Improving a minibinder against a bacterial PAS domain protein

The target is a PAS domain S-box protein from a Gammaproteobacteria bacterium, and the sequence used may be just one domain of it. The site spans the face of a beta sheet, a helix near the N-terminus and the neighbouring loops, mixing hydrophobic and charged side chains.

Target sequence: MNYSQEFENISDLIHNASVGIHFVNSDGIIIYANSTELEMLGYTEGEYIGHHTSEFQLEDHILCDMMTRLGQQETLKNYPAKVKAKQGVKYVLFNSTAYFKDEKFVHTRCFAADIYKPVYDAFVSHSEYFK

The starting binder has 67 residues, forming an N-terminal loop and three helices: MSLFSKSGGSRKEYKREILLDMSEDEEFKELLDDYIFGESGLSLEESIEKLSSIYKRFEKKKREELQ

Here is the predicted structure of the unmutated complex.
Amino acid sequence: MNYSQEFENISDLIHNASVGIHFVNSDGIIIYANSTELEMLGYTEGEYIGHHTSEFQLEDHILCDMMTRLGQQETLKNYPAKVKAKQGVKYVLFNSTAYFKDEKFVHTRCFAADIYKPVYDAFVSHSEYFK
Amino acid sequence: MSLFSKSGGSRKEYKREILLDMSEDEEFKELLDDYIFGESGLSLEESIEKLSSIYKRFEKKKREELQ
Repeated sequence: MNYSQEFENISDLIHNASVGIHFVNSDGIIIYANSTELEMLGYTEGEYIGHHTSEFQLEDHILCDMMTRLGQQETLKNYPAKVKAKQGVKYVLFNSTAYFKDEKFVHTRCFAADIYKPVYDAFVSHSEYFK
Repeated sequence: MSLFSKSGGSRKEYKREILLDMSEDEEFKELLDDYIFGESGLSLEESIEKLSSIYKRFEKKKREELQ
């Protein structure tokens, strides 16, 4: 087997995945973002990683709801959100989980899929998160 | 029709859906954390085999749903 090509495929699965991926720590700081997320949002690493996630969320109450649910060990599935990209508002679906150690929240694993506004509107309309 | 912006076709949407399905898998979550933080005790070969196995499992499931 060609291990060099398989190794590149694994890197492509994560760093160059077809969706954005980022981790947020217990202080709300973005501690990892893949190249797909950076390109999607138009930020450099220095503009994004090391910054508080609230800098990139358009709606503070939505960020609060997401973090509260993740802090209670809830998985977020296709949670629709608006984010502040460098070029303006982008619409995303978040699929997120959290890591806990000794029952303490450590970090999130957030998968961000950019979507068209009509798709965002449809998810908001049918979302259990926005009752 | 694609539900995602920047969709280049059904193949890219297919892979995106597989990855999103994998995002909740316990084995994948552990592998992802280890990759990001460099904390794995696995060799490169073991990590490749593990990730490939997870991906194939979800790809097979997706194919069966689509027939």

Every structure and binding outcome here comes from computation, not experiment. Each round mutates the best design so far, called the parent, and is judged against it.

1. S23F enlarges a serine in the binder's first helix that rests against target Phe111. The predicted binding call is a large loss. No reliable pose emerges, perhaps because the ring crowds a closely fitting spot.

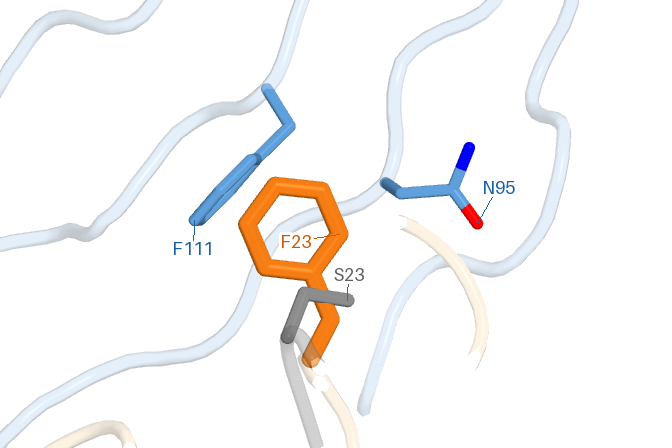
S23F, overlaid on the parent's pose near target Asn95 and Phe111, with the old side chain gray, the new one orange and target residues blue. In every panel, a dashed line is a polar contact in that particular model; the description keeps to bonds found in a majority of the models.

2. L44E puts an acid in the binder's third helix, replacing a leucine that touches target Phe7. This binder should bind more avidly than the parent. Glu44 finds no steady partner, and hydrogen bonds from binder Ser5 to target Asp114 and binder Glu45 to target Tyr3 disappear, so the contacts do not explain the gain. L44E is carried forward.

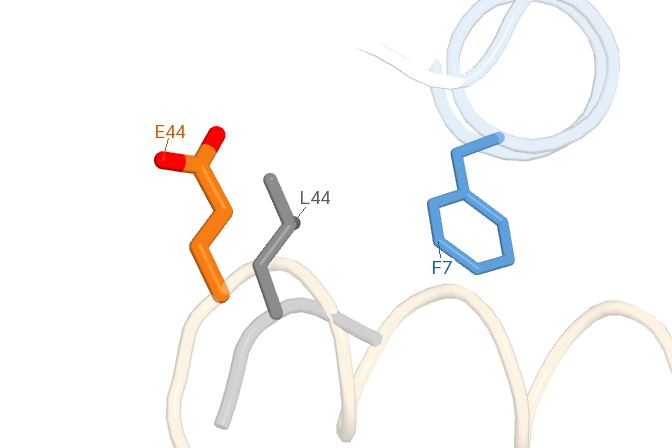
L44E beside target Phe7.

3. S23I, K29M and L32F come together. Binder Ser23 touches target Phe111; in the second helix, Lys29 lies against target Thr97 and Arg109, and Leu32 against target Ile14, Phe23 and Phe111. With these included, the binder is expected to fall far behind the parent. Met29 removes a pairing of like charges, but Phe32 trades target Phe111 for Ile21, and binder Arg16 loses bonds to target Ser18 and Asp114. Added bulk may shift the fit, though no single mutation can be blamed.

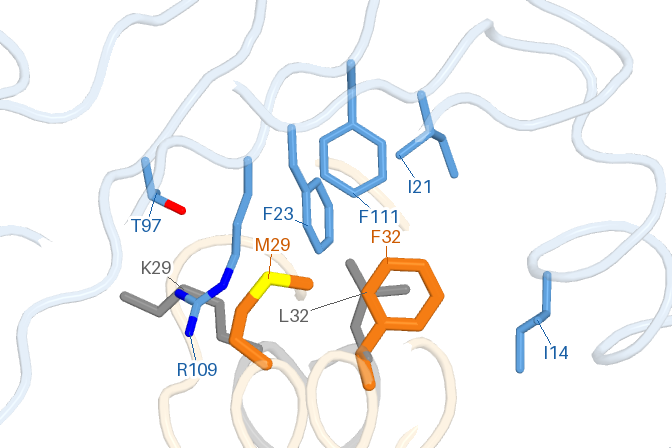
L32F and K29M among target Ile14, Ile21, Phe23, Thr97, Arg109 and Phe111.

4. F28R replaces a second-helix ring that contacts target Ile14 and Phe111. Predicted affinity is severely compromised. The model cannot place the binder with confidence, plausibly because a charge suits this hydrophobic patch poorly.

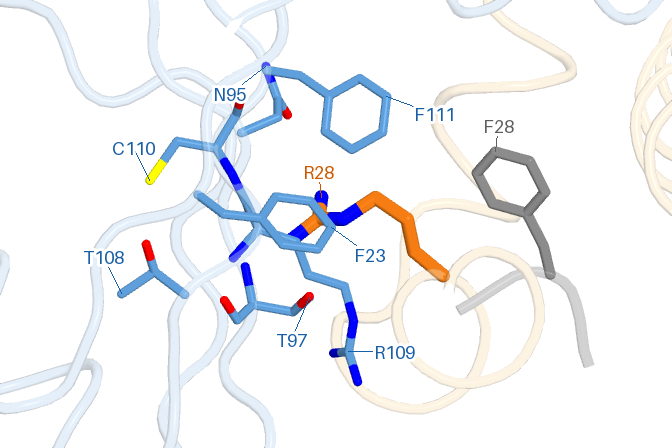
F28R, overlaid on the parent's pose near target Phe23, Arg109 and Phe111.

5. S23I, E24Q and K29L alter the binder's serine at target Phe111, its glutamate salt-bridged to target Lys77, and its lysine beside target Thr97 and Arg109. Relative to the parent, modelled binding deteriorates. Ile23 adds target Asn95, Leu29 keeps only Arg109, and neutral Gln24 just grazes Lys77. Binder Arg16 again loses bonds. The missing salt bridge may contribute, but its effect is not isolated.

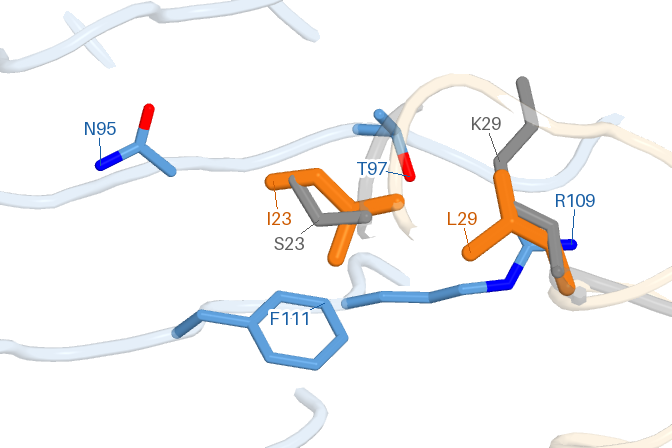
S23I and K29L with target Asn95, Thr97, Arg109 and Phe111.

6. K6S and S7G in the binder's loop accompany S47L in its third helix; none of the old residues has a steady target contact. This binder is predicted to stick better than the parent. Ser6 hydrogen-bonds to target Asp114, Leu47 meets target Ile10, and Gly7 stays free. Binder Ser5 regains its bonds to Asp114 as binder Arg16 gives up its own. Either the loop bonds or the new hydrophobic contact could be responsible, and all three mutations are carried forward.

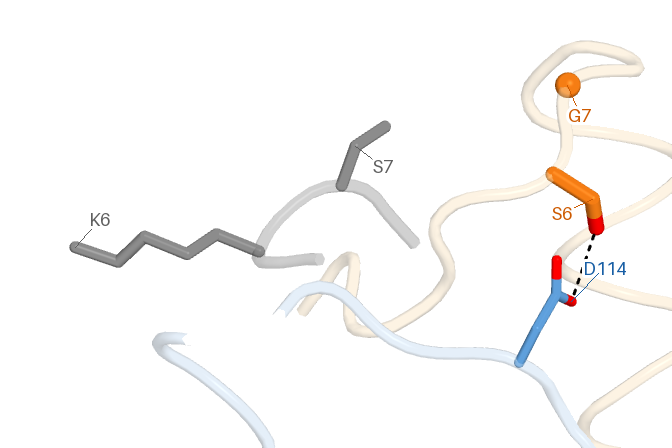
K6S and S7G near target Asp114, with the old binder overlaid on the new pose.

7. I36M swaps a branched second-helix residue, lying against target Phe23 and Tyr32, for a flexible one. The computed binding call is a loss. Met36 touches the same rings, so the contacts give no clear cause; the stiffer isoleucine may simply fit better.

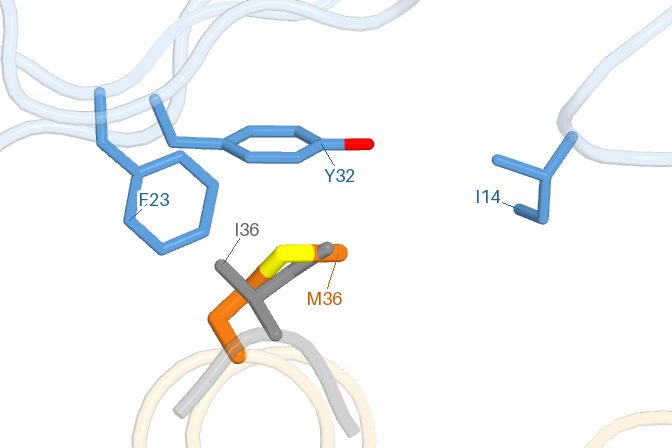
I36M with target Ile14, Phe23 and Tyr32.

8. F28M puts methionine in place of the binder's ring at target Ile14 and Phe111. The variant should bind less avidly than the parent. Met28 leaves Ile14 and only brushes Phe111. Together with round 4, this suggests that the position needs the ring's broad surface as well as its hydrophobicity.

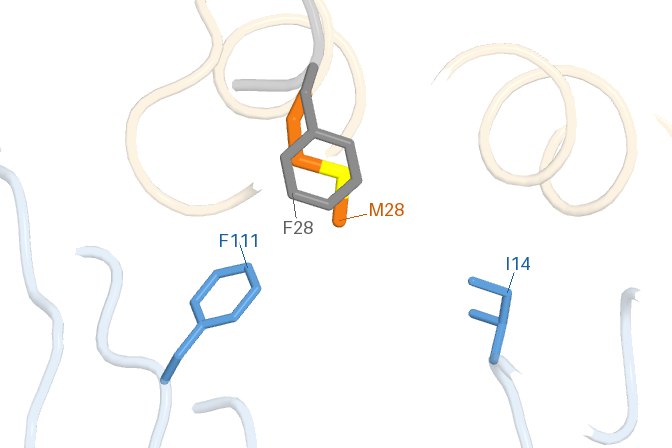
F28M beside target Ile14 and Phe111.

9. S23F returns on the current parent, where the binder's serine still touches target Phe111. With it, the binder is expected to underperform the parent. This time a pose forms, with the ring reaching target Thr75, Asn95, Ser96, Thr97 and Phe111, while binder Glu24 loses target Thr75. More contact need not mean a better fit: the ring probably displaces its neighbours.

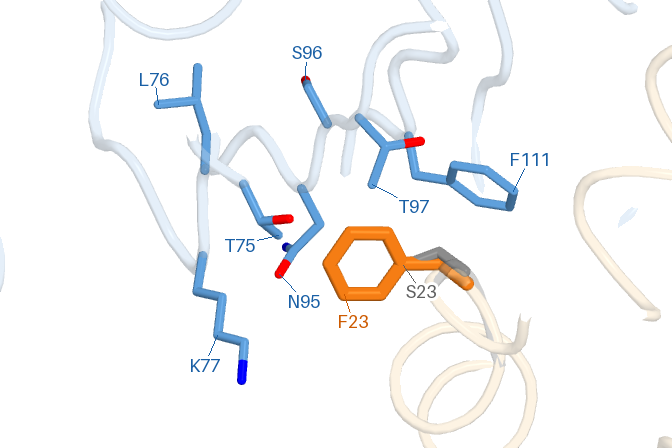
S23F among target Thr75, Asn95, Ser96, Thr97 and Phe111.

10. R16V shortens a first-helix arginine that hydrogen-bonds to target Ser18 and touches target Val19. Predicted affinity is essentially unaltered. Val16 rests on both residues without the hydrogen bonds, which therefore seem dispensable. The parent stays.

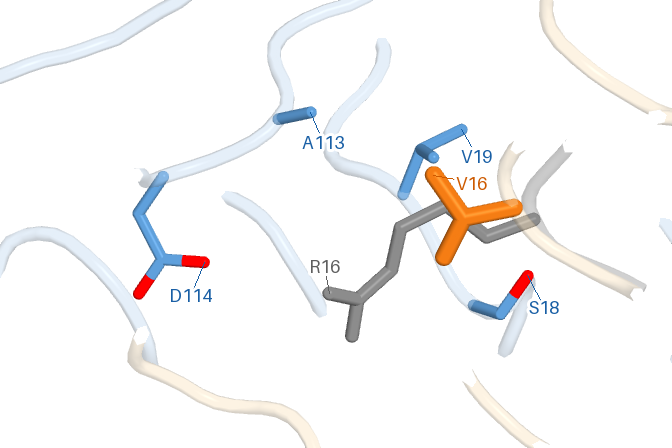
R16V near target Ser18, Val19, Ala113 and Asp114.

11. R11Y, L32N and Y55I change the binder's salt bridge to target Glu6, its leucine on target Ile14, Phe23 and Phe111, and its third-helix tyrosine on target Glu6 and Phe7. Modelled binding deteriorates sharply. No dependable pose is found. A polar asparagine in the hydrophobic centre is a likely culprit, although the other mutations may share the blame.

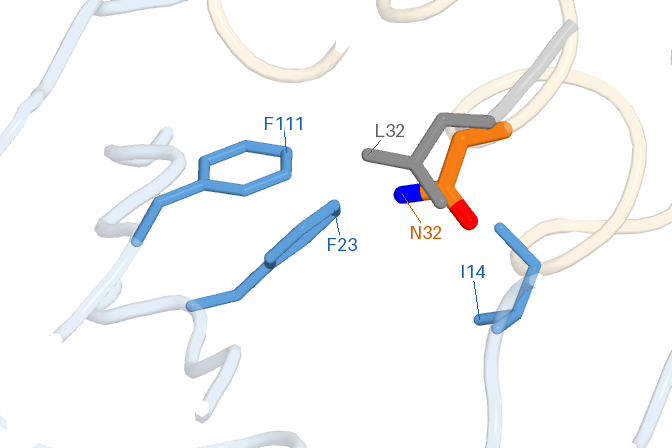
L32N, overlaid on the parent's pose near target Ile14, Phe23 and Phe111.

12. D33V replaces the second-helix aspartate that forms a salt bridge with target Arg109. This binder is predicted to stick far worse than the parent. Its pose becomes uncertain, presumably because valine cannot balance the arginine's charge.

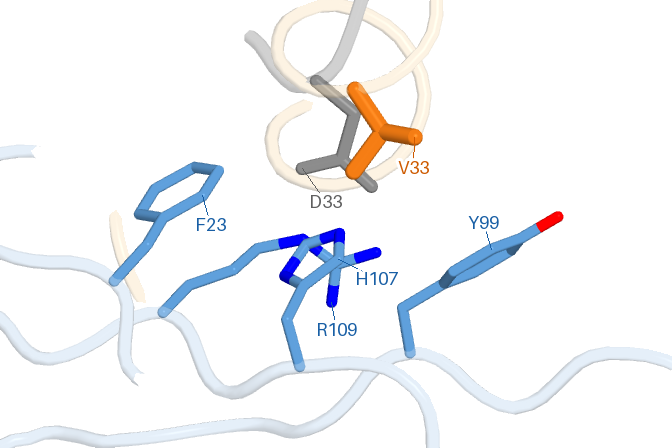
D33V, overlaid on the parent's pose near target Phe23, Tyr99, His107 and Arg109.

13. R11E, K29M and I48R alter the binder's arginine paired with target Glu6, its lysine near target Thr97 and Arg109, and its third-helix isoleucine on target Asn9 and Ile10. The predicted call is a loss. Glu11 has no steady partner, Met29 touches target Arg109 and Phe111, and Arg48 hydrogen-bonds to the backbone of target Glu8, while binder Leu47 leaves target Ile10. The individual effects cannot be separated.

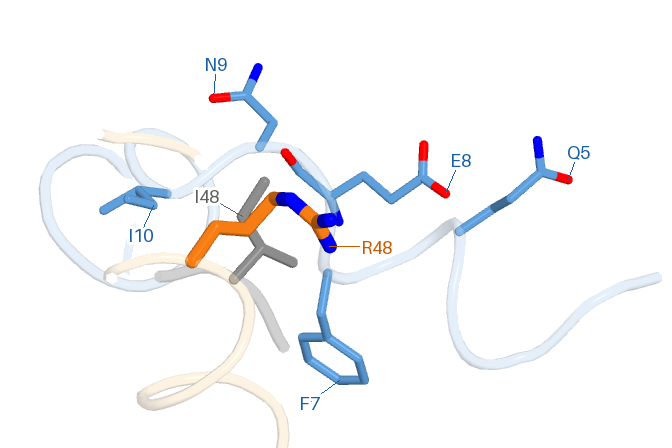
I48R with target Gln5, Phe7, Glu8, Asn9 and Ile10.

14. D33Q offers a neutral, polar substitute for the binder's aspartate at target Arg109. The variant should bind much less avidly than the parent. Gln33 hydrogen-bonds to Arg109 and touches target Tyr99 and His107, but the salt bridge is gone. Since valine also fares badly, the negative charge appears to be what matters.

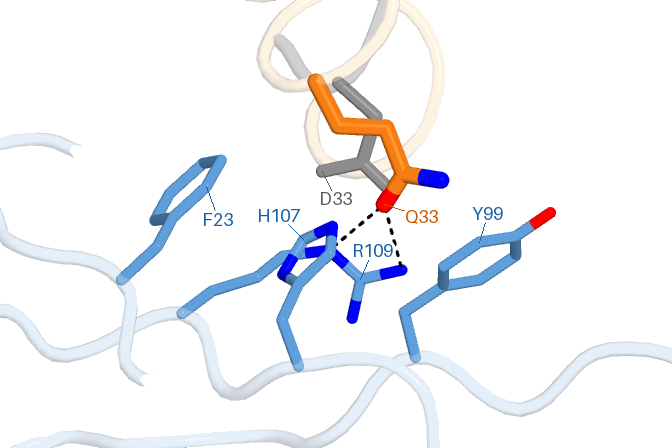
D33Q with target Phe23, Tyr99, His107 and Arg109.

15. S5H enlarges a loop serine that bonds to target Asp114 through backbone and side chain and touches target Ile115 and Tyr116. With it, the binder is expected to track the parent closely. His5 keeps the backbone bond and the packing, while binder Arg16 gains a salt bridge to Asp114, possibly offsetting the lost side-chain bond. The parent stays.

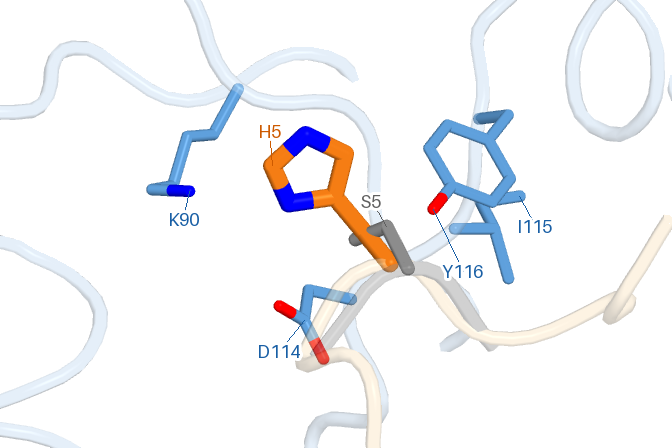
S5H near target Lys90, Asp114, Ile115 and Tyr116.

16. I48F places a ring where the binder's isoleucine touches target Asn9 and Ile10. Predicted affinity is improved. Phe48 keeps these partners and extends to target Phe7 and Glu8, while binder Lys15 exchanges its salt bridge with target Glu6 for a bond to that residue's backbone. The flat, uncharged ring probably covers this stretch more fully. I48F is carried forward.

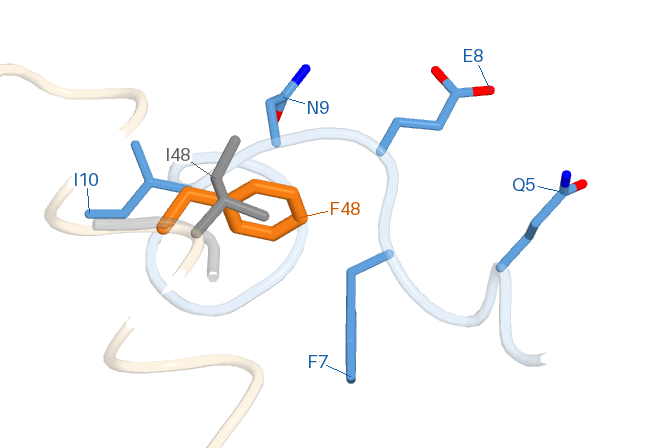
I48F with target Gln5, Phe7, Glu8, Asn9 and Ile10.

17. L3F, R16N and D33H change the binder's loop leucine on target Val119, its arginine at target Ser18, and its aspartate bonded to target His107 and Arg109. Modelled binding falls steeply from the parent's level. Phe3 keeps Val119, Asn16 bonds to Ser18, and His33 bonds to His107 but forms no salt bridge with Arg109. Rounds 12 and 14 make the missing acid the leading suspect.

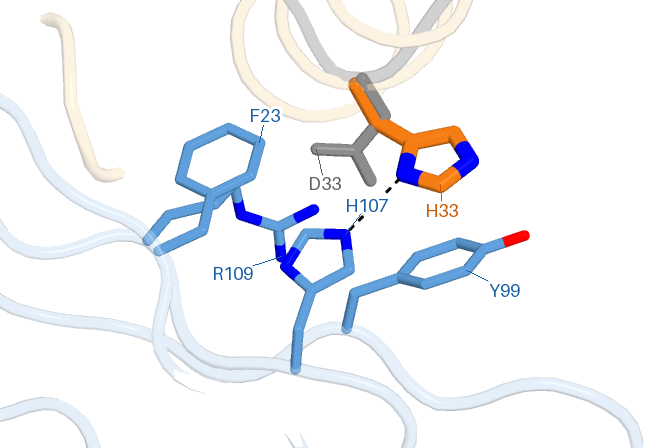
D33H with target Phe23, Tyr99, His107 and Arg109.

18. L3A trims the binder's leucine on target Val119. This binder is predicted to stick about as well as the parent. Ala3 has no steady contact, and binder Ser5 loses its bonds to target Asp114 as binder Ser6 picks up target Tyr116. The loop seems able to rearrange at little cost. The parent stays.

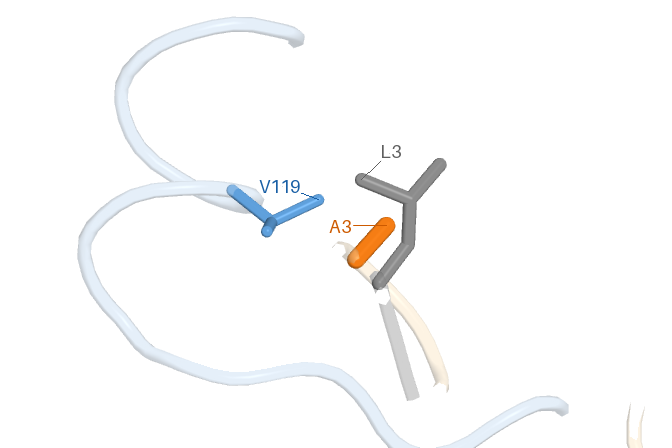
L3A beside target Val119.

19. S2L, R16H and E59F replace a loop serine grazing target Tyr116, the arginine bonded to target Ser18, and a third-helix glutamate near the like-charged target Glu6. The computed binding call is a loss. Leu2 makes only glancing contact, His16 keeps a bond to Ser18, and Phe59 reaches target Met1 and Tyr3, while binder Leu20 leaves target Phe111. The new contacts may pull the binder off its seat, but no one mutation is isolated.

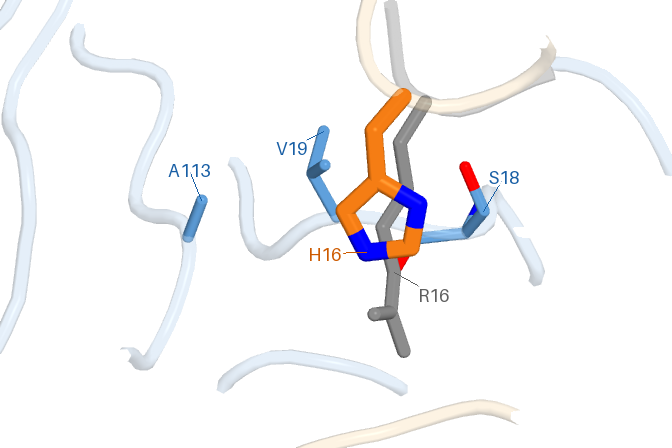
R16H with target Ser18, Val19 and Ala113.

The best design comes from round 16 and carries K6S, S7G, L44E, S47L and I48F. It has a confidently modelled interface and is predicted to bind far better than the start.

Final sequence: MSLFSSGGGSRKEYKREILLDMSEDEEFKELLDDYIFGESGLSEEELFEKLSSIYKRFEKKKREELQ

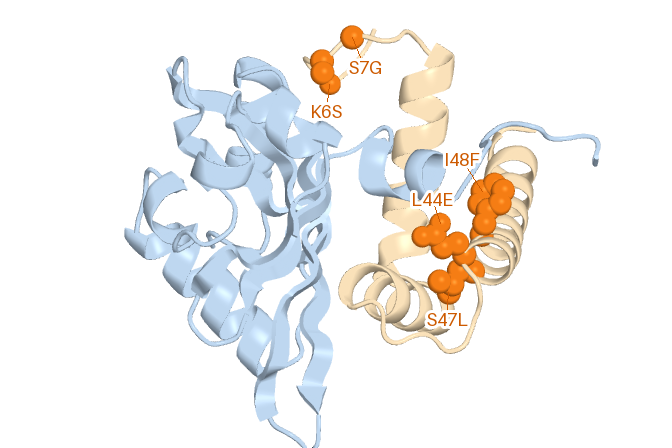
The final complex, with the target pale blue, the binder pale orange and the mutated side chains as orange spheres.

The predictions favor a binder anchored by its second helix. They call for an aromatic ring at binder position 28 against target Ile14 and Phe111, a branched isoleucine at 36 against target Phe23 and Tyr32, and an acid at 33 facing target Arg109. Leucine at 32 and the salt bridge from binder Glu24 to target Lys77 also look worth keeping, though both were changed only in combinations.

In the third helix, the predictions favor phenylalanine at binder position 48, covering target Phe7 through Ile10, and glutamate over leucine at 44, for unclear reasons. Binder Leu47, Ser6 and Gly7 are supported only as a group. Binder positions 3, 5 and 16 each tolerate a substitution. The changes to avoid are bulk at binder position 23, loss of the ring at 28 and loss of the charge at 33, even when the replacement reaches more of the target.